Fitting a nanobody to an acyl carrier protein

The surface this nanobody covers belongs to an acyl carrier protein from Pseudomonadota. It runs along a helix with exposed hydrophobic side chains and an acidic residue near each end, then spreads onto a neighboring stretch of loop and short helix. The structures here are models, so every effect on binding is a computed prediction, not a measurement.

Target sequence: MMSIIEELQPIFRSVFEDTGLIVTREMSANDVENWDSLNHITLIVEIELHTGLTLTTEDLMNLANVGDFIDMLESKGFIPNGAG

Starting nanobody: QVQLVESGGGLVQAGDSLRLSCAASGRYSDIAAMGWFRQAPGKERERVASIDVDDGRTDYADSVKGRFTISRDNAKRTLYLQMNTLKPEDTAVYYCAAVIVNFSMYWGQGTQVTVSS

Backbone model:
């Protein structure tokens, strides 16, 4: 069984062009060189495509780090291993 | 905190052009990137084009490269999407999005574009 972080890590690596990136809950854009605002848009797009979720303005406000993002996805019903 | 209102959609024929506008208000100076997305019936929402506010770097979906152009008018606080050579496959609700400096992301309510063959 994969954790959500393990399942999403390839997406982060692809979007930020860092094949060695290790994603942690505490990680934020300040920790990743290519995590700028434009690539943030790309990340959200790829997450929606992968999860099948539609993320609203309210869902995406004030997320401080990856952990907050993961918690938001879980609250929307995302289940690891692509069950959807 | 940021409000986005799209306009310019409508019903057109294949081959026609349309220009979409997205008026931004509220904390406009905090916007770091903007983009256009679309969602056709029964499909996932997809990124059409996006633009970095500071350096003007753009990104386009392969399906629209060469046909669509994203641009901004900072004085009017407006994002544009010029859509040329429209195809029935471009039919969708088009949404404006903005990312602010703390990476919060805001969506508009959308404008319908319908391209008939």
């Amino acid at each position: 069984m994969m954790s959500i972080i393990e399942e999403l890590q390839p997406i982060f690596r692809s979007v930020f062009e860092d094949t060695g990136l290790i994603v942690t809950r505490e990680m934020s854009a300040n920790d990743v060189e290519n995590w700028d605002s434009l690539n943030h848009i790309t990340l959200i797009v790829e997450i929606e495509l992968h999860t099948g979720l539609t993320l609203t303005t309210e869902d995406l406000m004030n997320l401080a780090n990856v952990g907050d993002f993961i918690d938001m996805l879980e609250s929307k019903g995302f289940i690891p291993n692509g069950a959807g | 905190q940021v409000q986005l209102v799209e306009s310019g959609g409508g019903l057109v024929q294949a081959g026609d052009s349309l220009r979409l506008s997205c008026a931004a208000s509220g904390r406009y100076s905090d916007i770091a990137a903007m983009g256009w997305f679309r969602q056709a019936p029964g499909k996932e929402r997809e990124r059409v084009a996006s633009i970095d506010v500071d350096d003007g770097r753009t990104d386009y979906a392969d399906s629209v490269k060469g046909r669509f152009t994203i641009s901004r008018d900072n004085a009017k606080r407006t994002l544009y999407l010029q859509m040329n050579t429209l195809k029935p496959e471009d039919t969708a609700v088009y949404y404006c999005a903005a990312v602010i400096v703390n990476f919060s992301m805001y969506w508009g309510q959308g404008t319908q574009v319908t391209v008939s063959s």

Numbering is sequential along each chain and follows no antibody convention. At the start, the nanobody's CDR3 reaches from target A29 and W35 across H40 to M61. Its framework residue F37 rests on target I41 and V45, while its R45 and R57 form salt bridges with target E48 and D36, respectively. Each round alters the baseline, the best design so far.

Round 1. What does S104R, in CDR3, do to binding?

Prediction: It is predicted to diminish binding sharply. The nanobody's S104 lies against target M61 and hydrogen bonds to the backbone of N62. With arginine, the model finds no reliable binding arrangement. A long, charged side chain probably cannot fit where a small hydroxyl sits close to the target's main chain. The baseline stays.

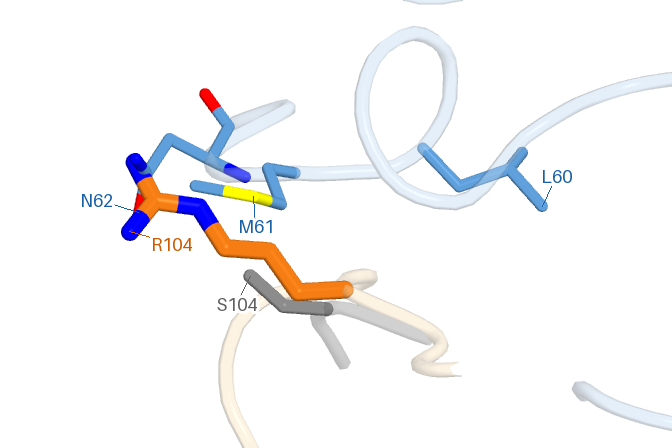
S104R superimposed on the baseline complex near target L60, M61 and N62, with the old side chain gray, the new one orange and the target's residues blue. The close-ups each come from a single predicted structure, whose polar contacts are dashed; only those that persist from model to model count as bonds in the text.

Round 2. How does Y106F, in CDR3, fare?

Prediction: The substitution is computed to be favorable. Both rings rest on target T57 and M61, so the contacts do not explain the gain. Phenylalanine lacks only the hydroxyl, which may be costly to shield from water beside a methionine. F106 joins the baseline.

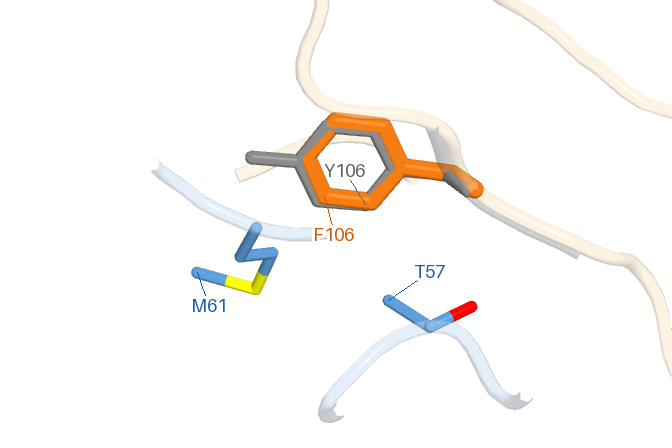
Y106F beside target T57 and M61.

Round 3. What follows from N102Y, also in CDR3?

Prediction: The variant is much less likely to bind, by the model. The nanobody's N102 hydrogen bonds to target N62, whereas the tyrosine variant cannot be placed with confidence. The large ring may crowd this polar edge or change the shape of the loop. N102 is kept.

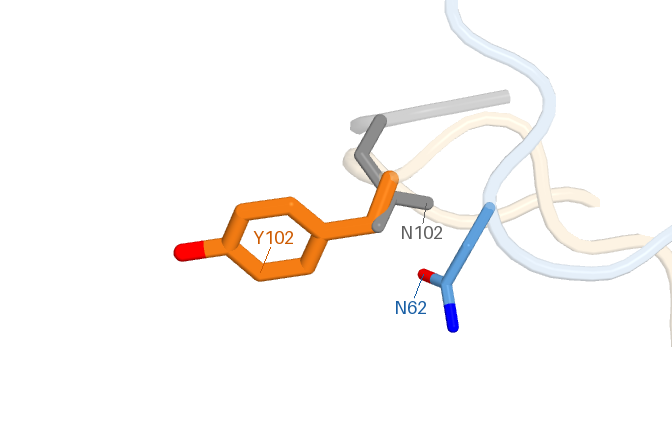
N102Y superimposed on the baseline complex near target N62.

Round 4. What is the effect of A33N in CDR1 with F103L in CDR3?

Prediction: The pair is computed to be strongly unfavorable. In the baseline, the nanobody's A33 touches target S37, and its F103 nestles among target A29, W35, D36, S37 and H40. No dependable complex emerges for the variant. Leucine may fill the ring's site poorly, or asparagine may crowd S37, and this round cannot separate the two. Neither is kept.

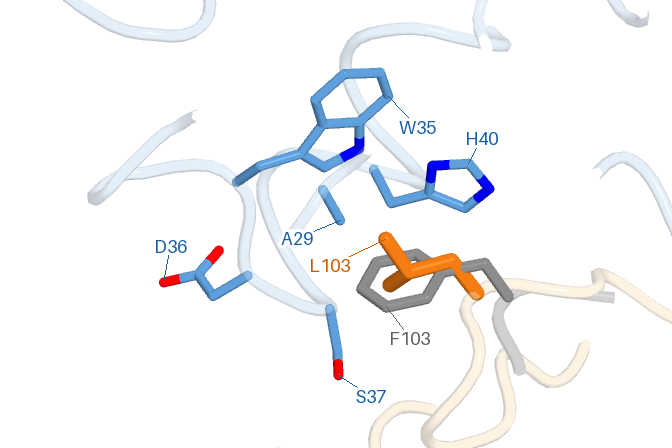
F103L among target A29, W35, D36, S37 and H40.

Round 5. How do N102L and F103Y, neighbors in CDR3, behave together?

Prediction: They are predicted to diminish binding greatly. The modeled placement becomes uncertain, so new contacts cannot be read. Leucine removes the amide that bonds to target N62, while tyrosine keeps the ring beside target W35 and H40 and adds a hydroxyl. Round 3 casts suspicion on position 102, but either could be responsible. The baseline is unchanged.

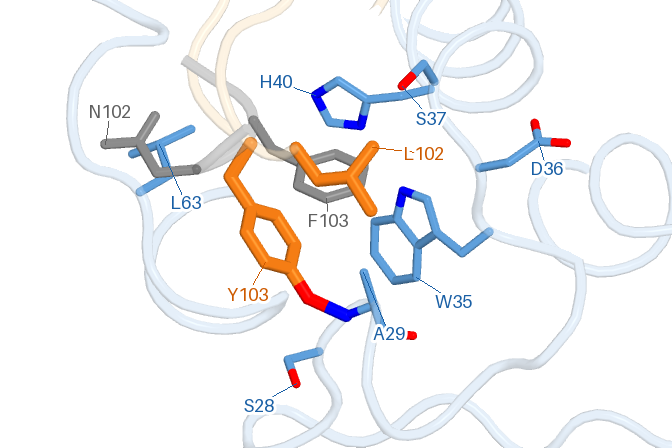
F103Y and N102L near target A29, W35, H40 and L63.

Round 6. What comes of R57Y in CDR2 with V99S and S104L in CDR3?

Prediction: By the model, this nanobody is far less likely to bind. Its position on the target is unresolved, and each substitution has a plausible cost. Tyrosine cannot replace the salt bridge from R57 to target D36. Serine offers less nonpolar surface than V99 presents to target S37, H40 and I41. Leucine at 104 lacks the hydroxyl to bond with the backbone of target N62. All are dropped.

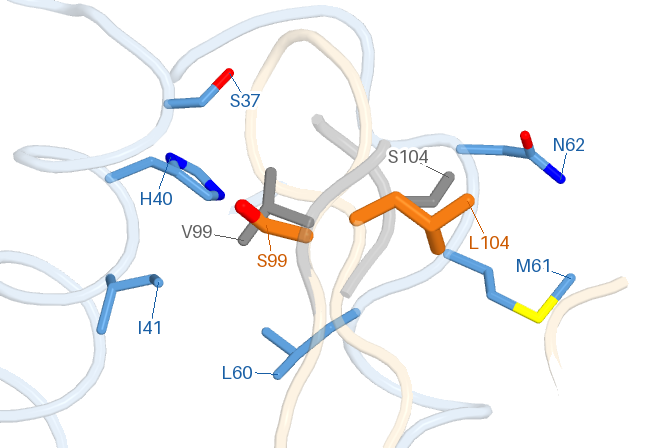
S104L and V99S superimposed on the baseline complex near target S37, H40, I41, M61 and N62.

Round 7. Does D59Y, in CDR2, alter binding?

Prediction: Binding is predicted to stay about the same. The nanobody's D59 only grazes target L38 and T42, and tyrosine makes no lasting contact, although framework R47 now leans on target T42. Position 59 appears peripheral enough to accept very different chemistry. The baseline retains D59.

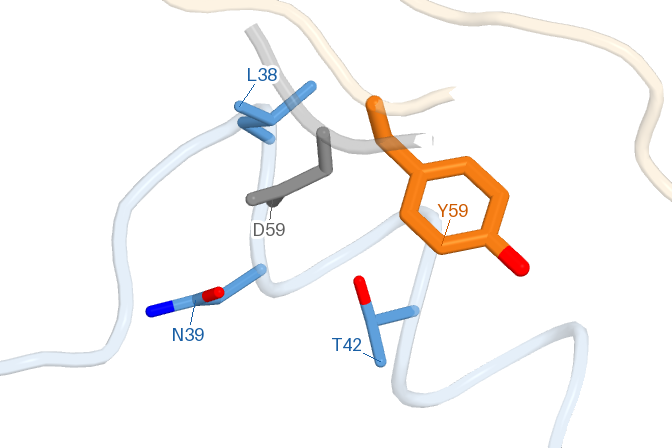
D59Y near target L38, N39 and T42.

Round 8. What happens with F103I, S104A and M105L, all in CDR3?

Prediction: The combination is computed to be highly unfavorable. The model yields no trustworthy complex. The variant gives up the ring at 103, the hydroxyl at 104, and the flexible methionine that lies against target I41, I44 and L60. The replacements are all nonpolar, which suggests that hydrophobicity without the matching shape is not enough here. None is carried forward.

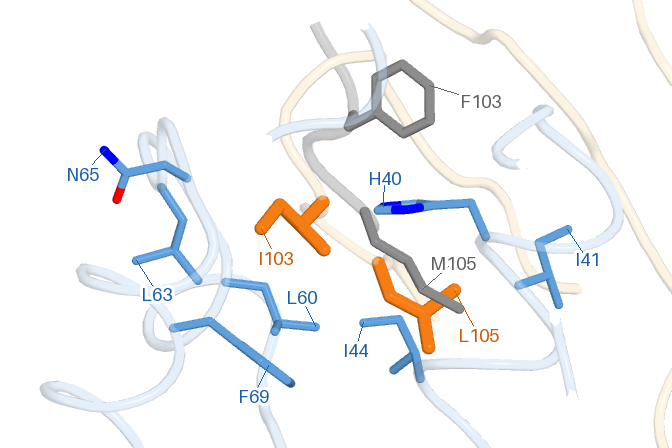
F103I and M105L near target H40, I41, I44 and L60.

Round 9. How does the nanobody respond to G35W in CDR1, S50Y in CDR2 and S104M in CDR3?

Prediction: A steep fall in binding is predicted. The nanobody's G35 and S50 sit just within reach of target I41, with S50 also near L38. Large rings there could hold the helix away, while methionine removes the hydroxyl at 104. With no convincing arrangement to inspect, the cause remains open. The baseline stands.

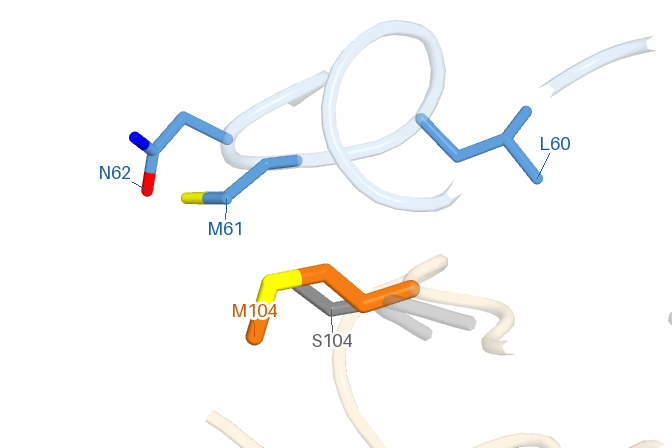
S104M beside target L60, M61 and N62.

Round 10. What do R57S in CDR2 and F103S in CDR3 do?

Prediction: The model makes binding much less likely. It settles on no clear orientation for the variant. Serine is presumably too small to reproduce either the arginine's contacts with target D36 and L38 or the ring's fit against W35 and H40. Their separate costs are unknown, and both are discarded.

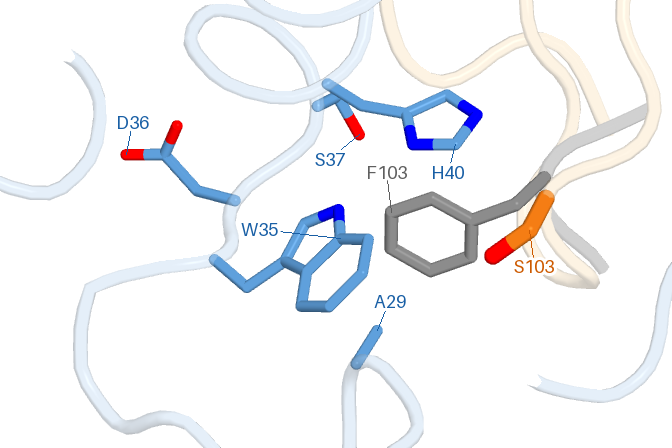
F103S among target A29, W35, D36, S37 and H40.

Round 11. What results from A32G in CDR1 with I100T and F103Y in CDR3?

Prediction: Together they are predicted to boost binding. The nanobody's Y103 keeps the ring's neighbors and adds a hydrogen bond to the backbone of target W35, while positions 32 and 100 still only brush target S37. Elsewhere, its A33 reaches target L38 and its M105 gains a backbone hydrogen bond with target L60.

The bond from the nanobody's N102 to target N62 disappears, so it seems dispensable, and rounds 3 and 5 may instead reflect bulk or loop shape at 102. Tyrosine's new bond is an appealing explanation for the gain, but it is not isolated. All three substitutions enter the baseline.

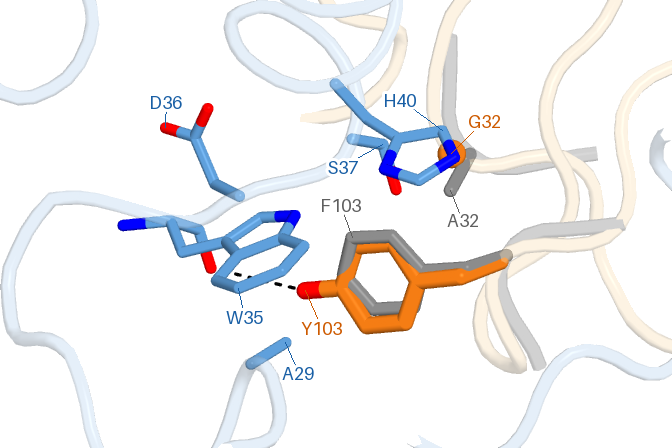
F103Y and A32G near target A29, W35, D36, S37 and H40.

Round 12. How do D59E in CDR2 and V99S and Y103N in CDR3 fare?

Prediction: They are computed to be very unfavorable. New hydrogen bonds do form, from the nanobody's E59 to target T42 and from its S99 and T100 to target S37. However, N103 holds only target H40, losing A29, W35, D36 and S37, and S99 no longer rests on H40. Farther along CDR3, S104 leaves target M61 and M105 loses its backbone bond to L60. The added polar contacts apparently cannot repay the lost packing, and the baseline remains.

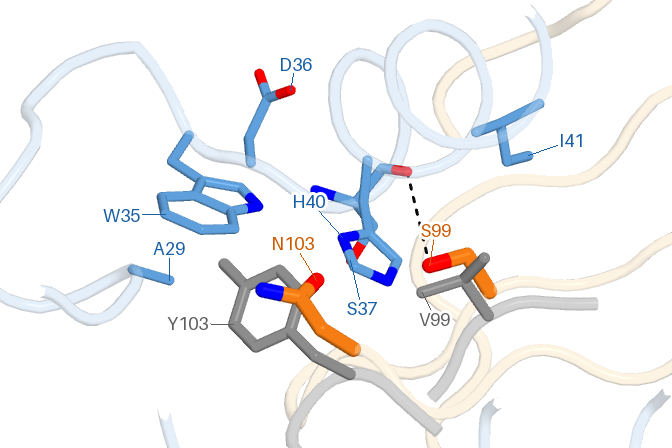
Y103N and V99S near target W35, S37, H40 and I41.

Round 13. What does T100I, in CDR3, do alone?

Prediction: It is computed to be roughly neutral. Either residue makes only glancing contact with target S37, and the bond between the nanobody's N102 and target N62 returns without evident benefit. This points to position 32, position 103 or both as the source of the gain in round 11. T100 stays.

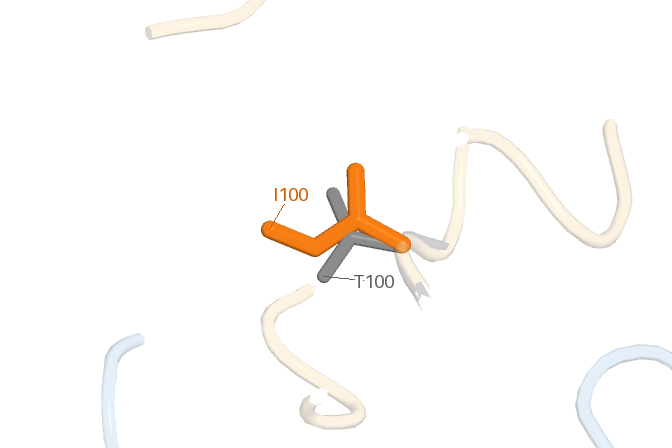
T100I, with no target residue close enough to be drawn.

Round 14. What follows from G32A in CDR1 with F106Y in CDR3?

Prediction: The pair is predicted to diminish binding substantially. Position 32 still skims target S37 and the ring at 106 still lies on target T57 and M61, but the nanobody's A33 loses target L38. So small a contact change hardly explains the drop. Round 2 implicates the tyrosine, and alanine may also restrict a CDR1 shape that glycine allows. G32 and F106 are retained.

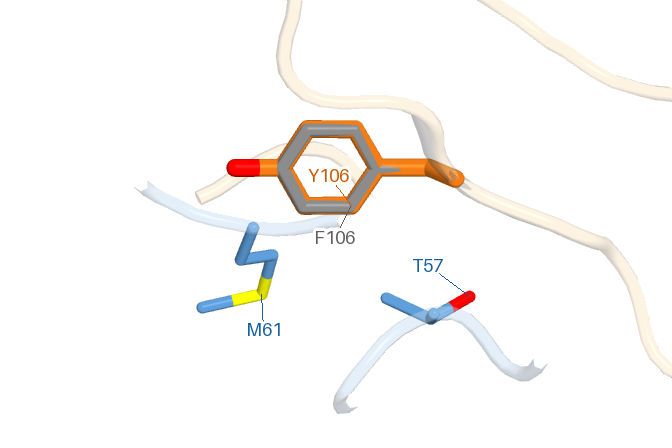
F106Y beside target T57 and M61.

Round 15. What is the effect of T58N and D59H, in CDR2?

Prediction: This variant is more likely to bind, by the model. The nanobody's N58 comes lightly against target L38, where threonine had no regular partner, and H59 gives up the aspartate's faint contacts. Its R47 now rests on target T42, and its T100 gains a backbone hydrogen bond to target S37. The benefit may be indirect, though neither lost charge at 59 nor the T42 contact was enough in round 7. Both substitutions join the baseline.

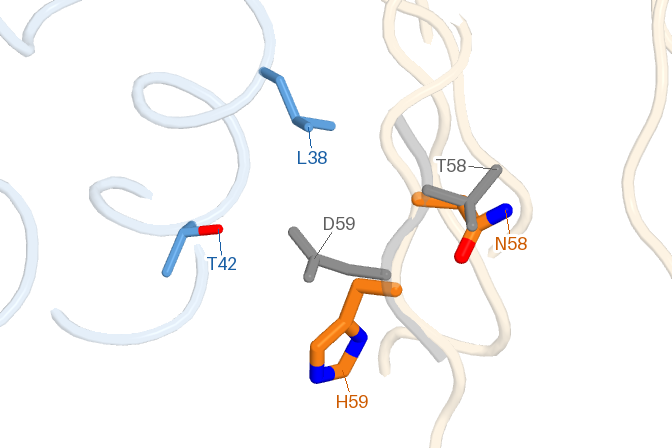
D59H and T58N near target L38 and T42.

Round 16. What comes of N58T and H59D in CDR2 with F106Y in CDR3?

Prediction: The set is computed to be unfavorable. The ring at 106 keeps target T57 and M61, and D59 replaces position 58 in grazing target L38. The nanobody's R47 loses target T42 and V45, and its T100 loses the bond to target S37. This variant differs from that of round 14 only in having G32, and its milder decline against a better baseline suggests that glycine helps. The baseline is kept.

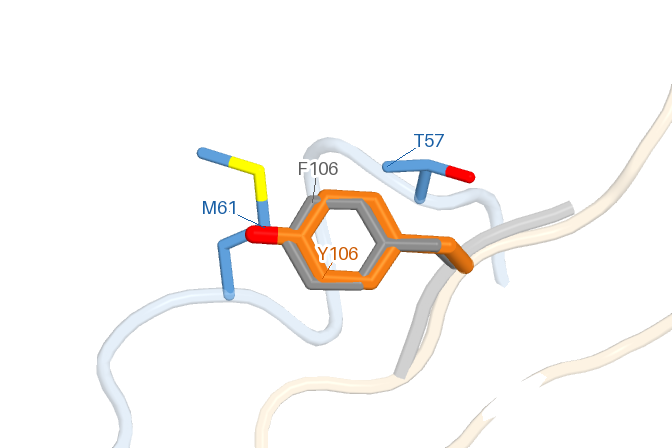
F106Y next to target T57 and M61.

The best design is the one from round 15, carrying A32G, T58N, D59H, I100T, F103Y and Y106F. Its interface is modeled with confidence, and it is predicted to be far more likely to bind than the starting nanobody.

Final nanobody: QVQLVESGGGLVQAGDSLRLSCAASGRYSDIGAMGWFRQAPGKERERVASIDVDDGRNHYADSVKGRFTISRDNAKRTLYLQMNTLKPEDTAVYYCAAVTVNYSMFWGQGTQVTVSS

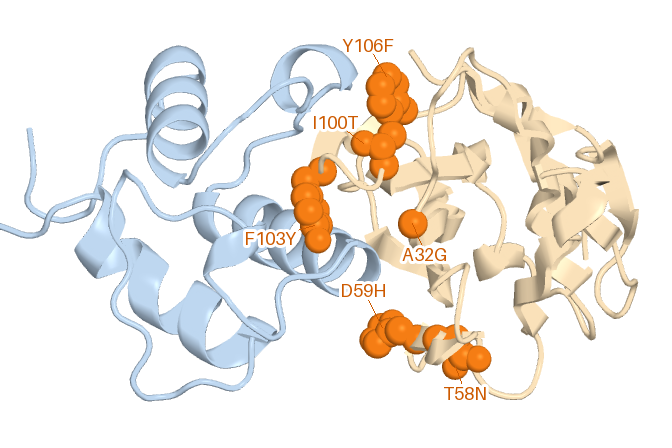
The whole final complex, with the target pale blue, the nanobody pale orange and the side chains that differ from the start as orange spheres.

The predictions favor a binder whose CDR3 does much of the gripping. They favor an aromatic ring at 103 against target W35 and H40, with tyrosine able to reach the W35 backbone, a small serine at 104 beside the backbone of target N62, and phenylalanine over tyrosine at 106 on target T57 and M61. Glycine at 32 and the N58 and H59 pair also appear helpful, perhaps indirectly, while 59 and 100 tolerate some variety.

The modeled interface also rests on the nanobody's nonpolar F37, V99 and M105 covering target I41, I44, V45 and L60, on its W107 along target L55 to T57, and on its R45 and R57 pairing with target E48 and D36, although none of these is tested alone. The predictions argue against bulky replacements at 102 or 104 and, from combined substitutions only, against losing the ring at 103, placing large rings at 35 and 50, or trading close packing for extra hydrogen bonds.